# A helical minibinder against Cas2

The starting design is a 66-residue minibinder whose three helices sit against the CRISPR-associated endoribonuclease Cas2 from Methanobrevibacter. All structures and binding effects described here are computed, not measured.

Target sequence: MLTFVSYDISNNKTRTDLIKLLKHFGMHRIQKSLFSGDLDLSERMDLEGEFESYLSSEHDSIILFPMCENCKESIDITADTEINLPEDREFKII

Starting design: SRRILRIFAREIRQGMRDGQDPEDLRLFFAAAAHSLSQRFGRDPEFRRLVRELRREVRAYARRAAQ

Predicted complex (target, then binder):
Amino acid sequence: MLTFVSYDISNNKTRTDLIKLLKHFGMHRIQKSLFSGDLDLSERMDLEGEFESYLSSEHDSIILFPMCENCKESIDITADTEINLPEDREFKII
Amino acid sequence: SRRILRIFAREIRQGMRDGQDPEDLRLFFAAAAHSLSQRFGRDPEFRRLVRELRREVRAYARRAAQ
């Protein structure tokens, strides 16, 4: 499943370590603080479990956005759709 | 909280300023908008933001194709 990770990490070493983690999961950079990759559910859960250890400031954030196959056409559903919810497709703010 | 909406808007708009590949930006917009709609789908501010960003991303893609 195509997956995006956006982060805002103030500490340079922590940010570098997070980047290494993301690359270890096969993700690649598409913007300064945005990575993309294809993760299965097990990989996504493992990656999400690691994120907490990279939040060293109250202003730090790591956000994971999964793209489901059925959702590519629905980007224009535009937020007013009640999508009850593959439980594993929600974003996670850590 | 609504901080994630500001992050979402920032990432999309920064991608356009930085010359992000239009297809990568479109896919990120799709994934983020869909995911956020599960929490914020009935929030008028979120709905307005998505409409605005969609127009901006579409215009960006047109400019990049020239």

The binder's first helix places I4 and I7 against target I63, and pairs R10 with target D8. Its second helix lays L27, F28, A31 and A32 across a hydrophobic patch that includes target F4, F65 and M67. From the third helix, R54 and R58 form salt bridges with target D76.

Every mutation is in the binder. Each design builds on the best design so far and is compared with it.

## Around target I75 and Q31

Is predicted binding to the target diminished in the F29L design?

Prediction: Yes, diminished. F29, on the second helix, only grazes target I75, and leucine makes no steady contact. The binder shifts, taking its Q20 off target Q31 and its D24 off target I30. The aromatic ring may help seat the binder, and it stays.

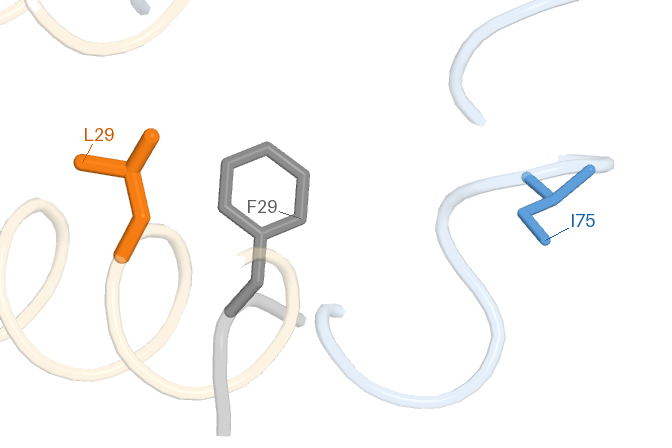
F29L near target I75, with the old side chain gray, the new one orange and target residues blue. In every panel, a dashed line is a polar contact in that particular model; some don't hold up in repeat predictions, and the text doesn't count them.

Would M16I tighten or loosen the modelled grip on the target?

Prediction: Tighten it, and M16I is carried forward. Neither methionine nor isoleucine at this first-helix position touches the target consistently, so the contacts do not explain the gain.

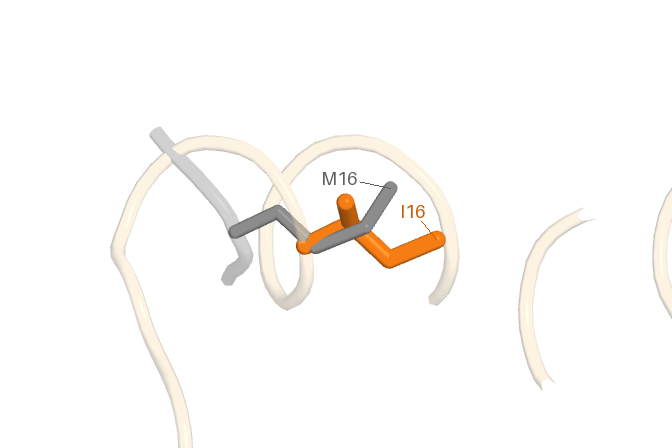
M16I, with no target residue close enough to draw.

Would Q20E+A30E hurt how this binder sticks to the target?

Prediction: Yes, it is expected to hurt badly, and the pair is dropped. Binder loop residue 20 still rests on target Q31, while second-helix residue 30 trades target C71 for I75. Binder F29 loses target I75, and binder R54 loses its salt bridge to target D76. A negative charge beside greasy I75 and acidic D76 is a plausible cause, but neither mutation is tested alone.

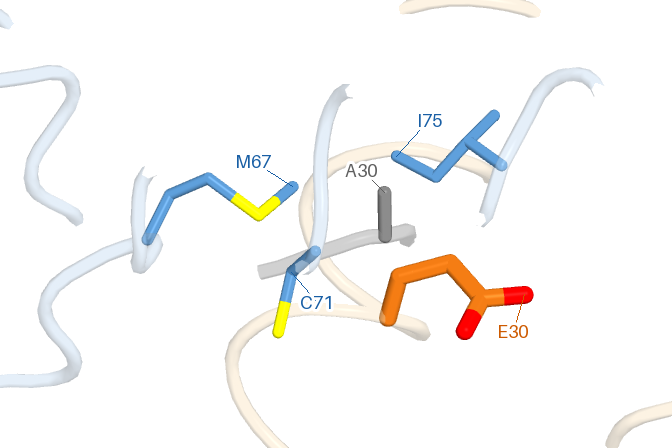
A30E with target M67, C71 and I75.

Could you tell me whether G15H+A33T improves the computed affinity?

Prediction: No, affinity drops, and neither is kept. Binder G15 forms a backbone hydrogen bond with target Q31, whereas histidine merely brushes target I30 and Q31. Binder residue 33 moves its light touch from target T78 to I77. Binder Q14 settles against target Q31, but binder E11 and Q20 lose their hold on it. Histidine may crowd this spot, though the two effects cannot be separated.

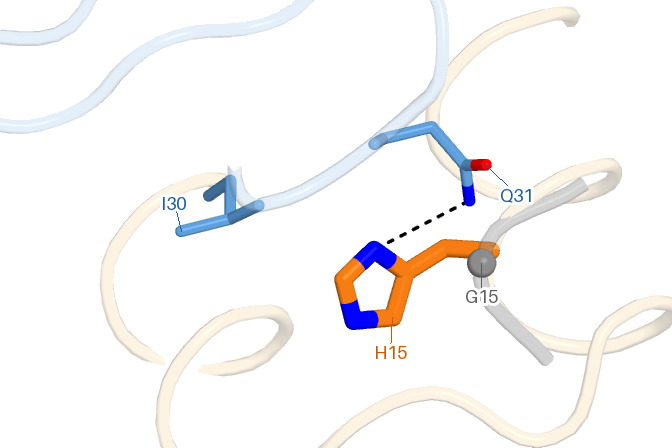
G15H beside target I30 and Q31.

Is predicted binding diminished in the E11K+Q14E design?

Prediction: No, it is enhanced, and both first-helix mutations are carried forward. Binder E11 hydrogen-bonds to target S6 and Q31. Lysine gives up those side-chain bonds, keeps its backbone bond to Q31 and reaches the backbone of target S33. Binder residue 14 loses its faint contact with target Q31. A positive charge may suit the surroundings of target D8, but the credit belongs to the pair.

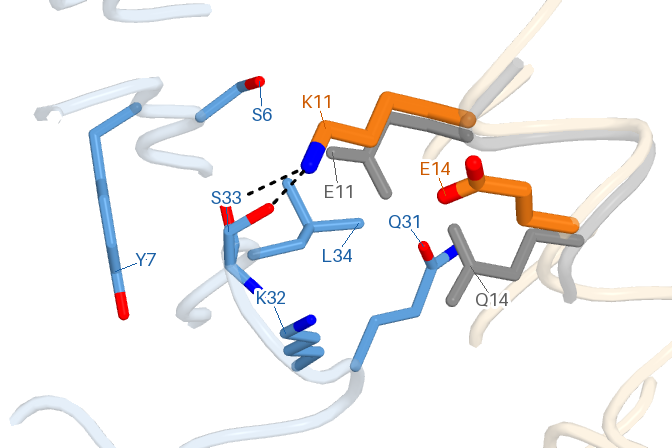
E11K+Q14E with target S6, Y7 and Q31 through L34.

## The second and third helices

Would R26S tighten or loosen the modelled grip?

Prediction: Loosen it, so R26 stays. This second-helix arginine hydrogen-bonds to the backbone of target K72 and lies against target I75. Serine, probably too short for either job, only skims target I75 and I77. The binder moves, and its R58 loses the salt bridge to target D76.

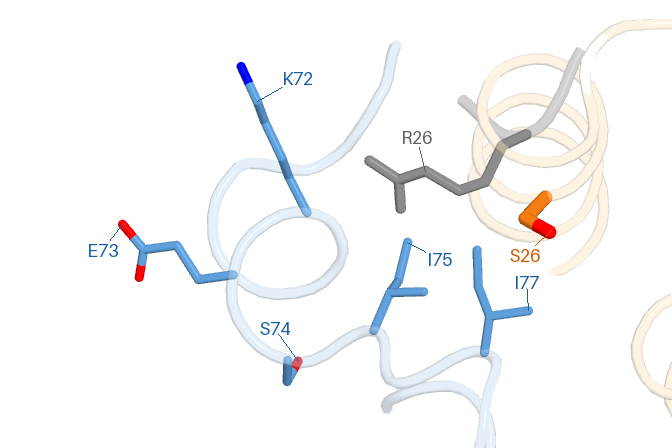
R26S with target K72 through I75, and I77.

Would A31W hurt how this binder sticks?

Prediction: Yes, it is expected to hurt severely, and alanine stays. Binder A31 sits against target F4 and M67. Tryptophan keeps both and adds a hydrogen bond to the backbone of target F65. However, the binder is displaced, and its R26, L27 and H34 come off target I75, M67 and C68, respectively. The large ring seems to fit poorly here.

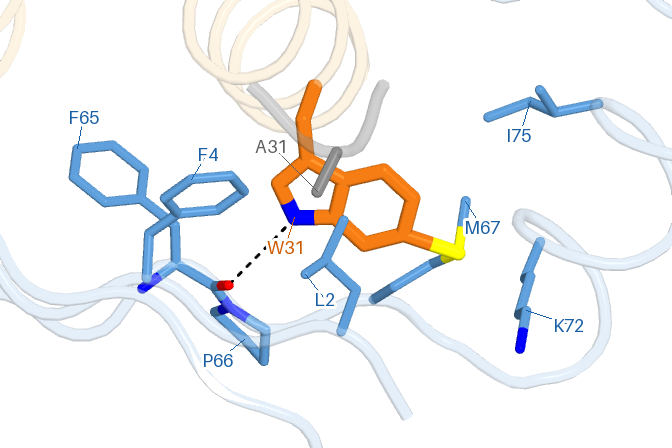
A31W among target residues including F4, F65 and M67.

Could you say whether R54K improves the computed affinity?

Prediction: No, affinity is about steady, and R54 is retained. Like arginine, lysine on the third helix leans on target I75 and pairs with D76. It also reaches target A79 and D80, while binder A33 gains target T78. Either positive side chain appears to serve this acidic stretch, and the extra contacts bring no clear benefit.

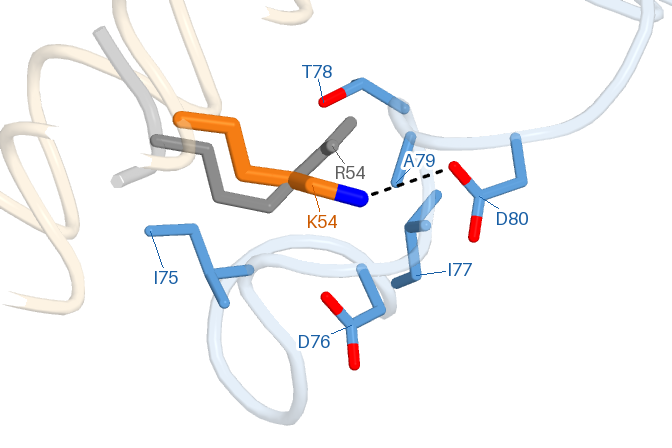
R54K along target I75 through D80.

Is predicted binding diminished in the S35T design?

Prediction: No, it is essentially undiminished, but with no gain S35 stays. Serine on the second helix contacts target F91, whereas threonine, with its extra methyl group, contacts target F65. Binder R26 stops packing against target I75. Both small side chains appear tolerated.

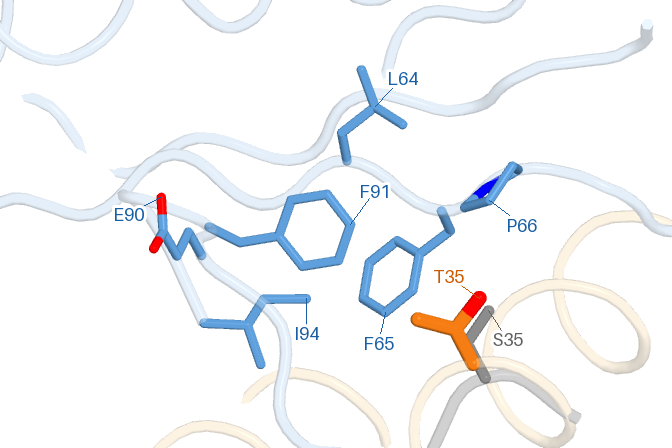
S35T near target residues including F65, P66 and F91.

## The loop and the hydrophobic patch

Would Q20P tighten or loosen the modelled grip?

Prediction: Tighten it, and Q20P is carried forward. Glutamine packs against and hydrogen-bonds to target Q31, while proline only grazes target I30 and Q31. Elsewhere, binder I4 leaves target F91, and binder K11 exchanges its bond to target S33 for one to the Y7 backbone and a salt bridge with D8. The benefit may be indirect, with the altered loop helping to position the first helix.

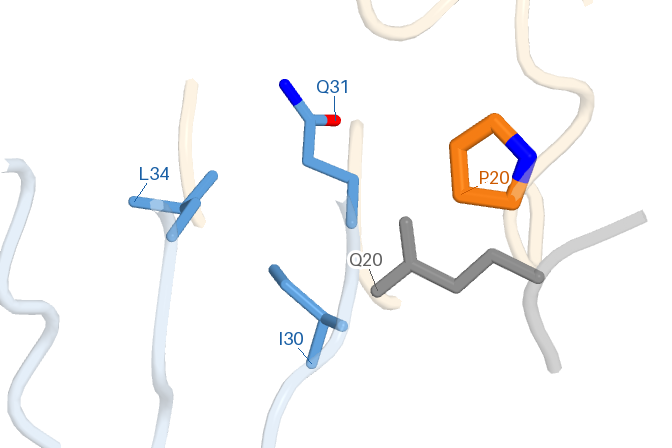
Q20P with target I30, Q31 and L34.

Would A31L hurt how this binder sticks?

Prediction: Yes, it should hurt a great deal, so it is dropped. Leucine keeps alanine's contacts with target F4 and M67 and adds P66. But the binder shifts, its L27 leaves target F4 and M67, and its K11 loses the salt bridge to target D8. Leucine's shape may wedge the helix out of place.

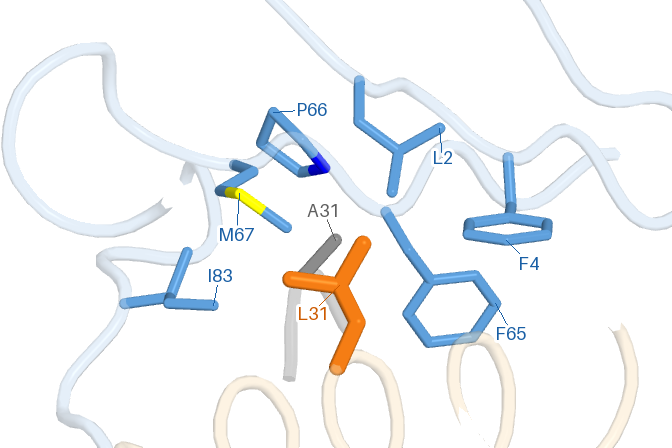
A31L among target residues including F4, P66 and M67.

Could you tell me whether P20T improves the computed affinity?

Prediction: Yes, affinity improves, making this the best design so far. Where proline hardly meets the target, threonine packs against target Q31 and hydrogen-bonds to it as the binder resettles. Glutamine makes such contacts too, so threonine's advantage may lie in making them with a shorter, less flexible side chain.

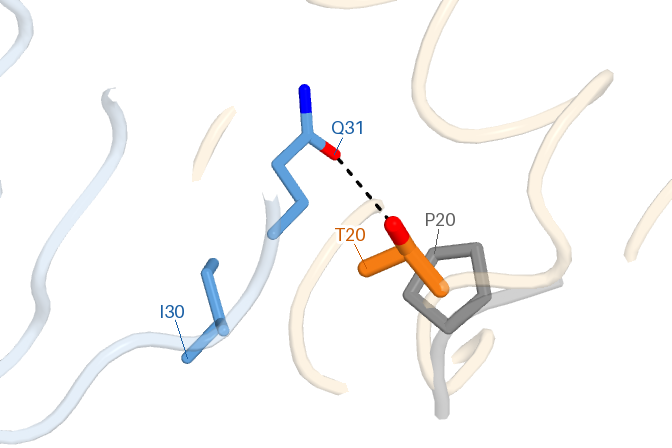
P20T near target I30 and Q31, with the old binder laid onto the new pose.

Is predicted binding diminished in the A31I design?

Prediction: No, it is about the same, and A31 is retained. Isoleucine adds target L2, F65 and I75 to alanine's contacts. The binder moves: its T20 gains target I30, while its L27 and H34 lose target M67 and C68. Since isoleucine and leucine are the same size, branching may matter here, although the two designs also differ at binder position 20.

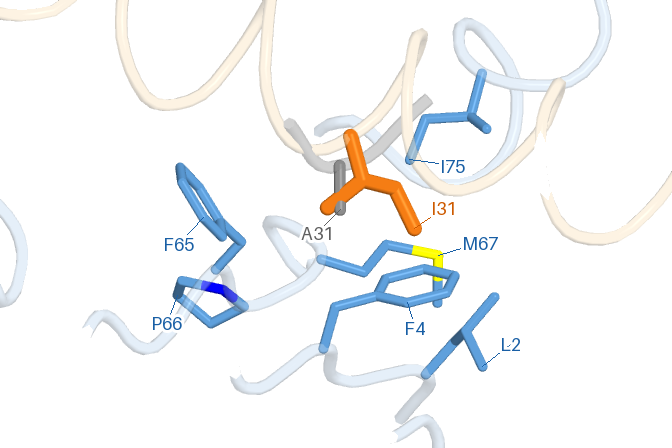
A31I with target L2, F4, F65, P66, M67 and I75.

## Along the target strand bearing I63 and F65

Would I4P tighten or loosen the modelled grip?

Prediction: Neither, likely, and I4 stays. Isoleucine rests on target I63, while proline has no lasting contact. That packing seems dispensable, and proline is often tolerated near the start of a helix.

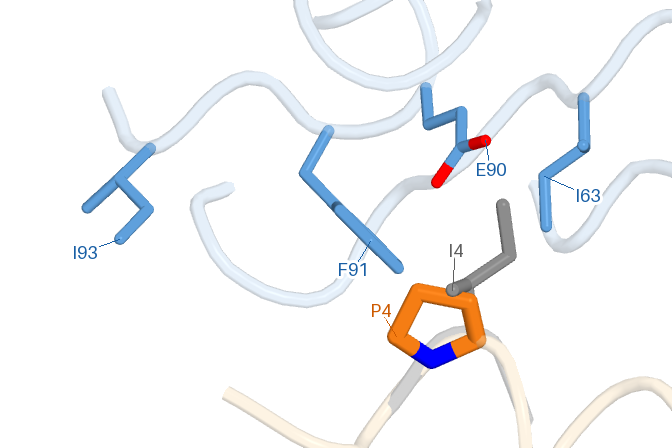
I4P with target I63, E90, F91 and I93.

Would F28D hurt how this binder sticks?

Prediction: Yes, a large loss is expected, and F28 stays. Its ring nestles against target F4, L34 and F65. With aspartate, the binder cannot be placed reliably, so its contacts are unknown. Removing the ring and bringing a charge to this greasy surface is probably very costly.

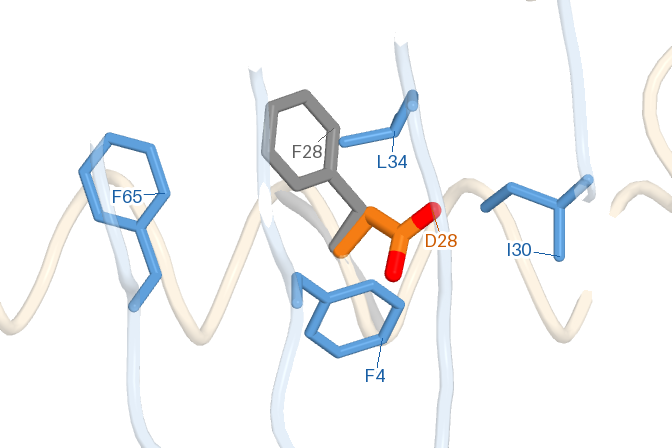
F28D laid onto the earlier design's pose, with target F4, I30, L34 and F65.

Could you say whether A32L+S35F improves the computed affinity?

Prediction: No, affinity drops sharply, and the pair is discarded. Binder residue 32 still meets target F65. Residue 35 goes from brushing target F65 and P66 to pressing on F65 and F91. The binder shifts, its A31 and Q38 gaining target F65 and P86, while its I7, L27 and L36 lose target I63, F4 and F65. Crowding is a likely cause, but neither mutation can be singled out.

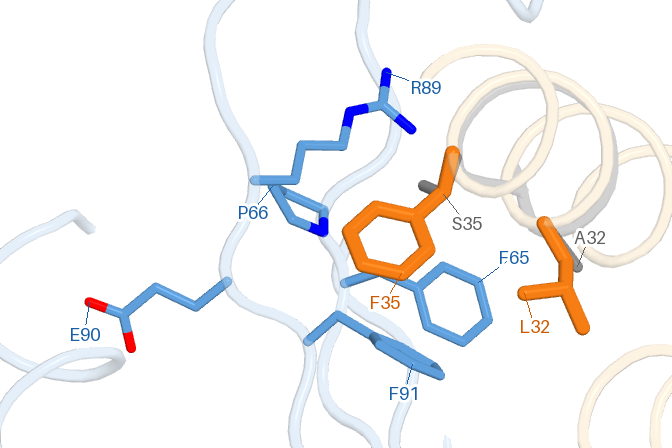
A32L+S35F with target F65, P66 and R89 through F91.

## The whole interface

The best design overall is the one produced by P20T. It differs from the start by E11K+Q14E+M16I+Q20T and is predicted to bind far better, with a confidently modelled interface.

Final design: SRRILRIFARKIREGIRDGTDPEDLRLFFAAAAHSLSQRFGRDPEFRRLVRELRREVRAYARRAAQ

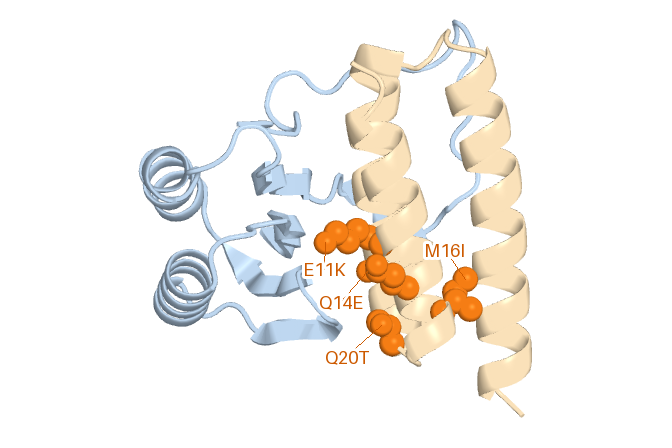
The final complex, with the target pale blue, the binder pale orange and side chains that differ from the start as orange spheres.

The predictions favor a second helix that fits closely over target F4, F65 and M67, with aromatic F28 flanked by hydrophobic L27 and L36 and small A31 and A32. Around this core they favor long, positive binder side chains: R26 toward the backbone of target K72, R10 and K11 toward target D8, and R58 with arginine or lysine at 54 toward target D76. Isoleucine is preferred at binder position 16, and compact, polar threonine at 20, beside target Q31.

In the binder, the predictions argue against aspartate at 28, leucine at 29, serine at 26, and leucine or tryptophan at 31, where isoleucine is tolerated. Q20E+A30E, G15H+A33T and A32L+S35F are disfavored as pairs. Extra local contacts are no guarantee of better predicted binding, so each side chain is best judged together with what its neighbors gain or lose.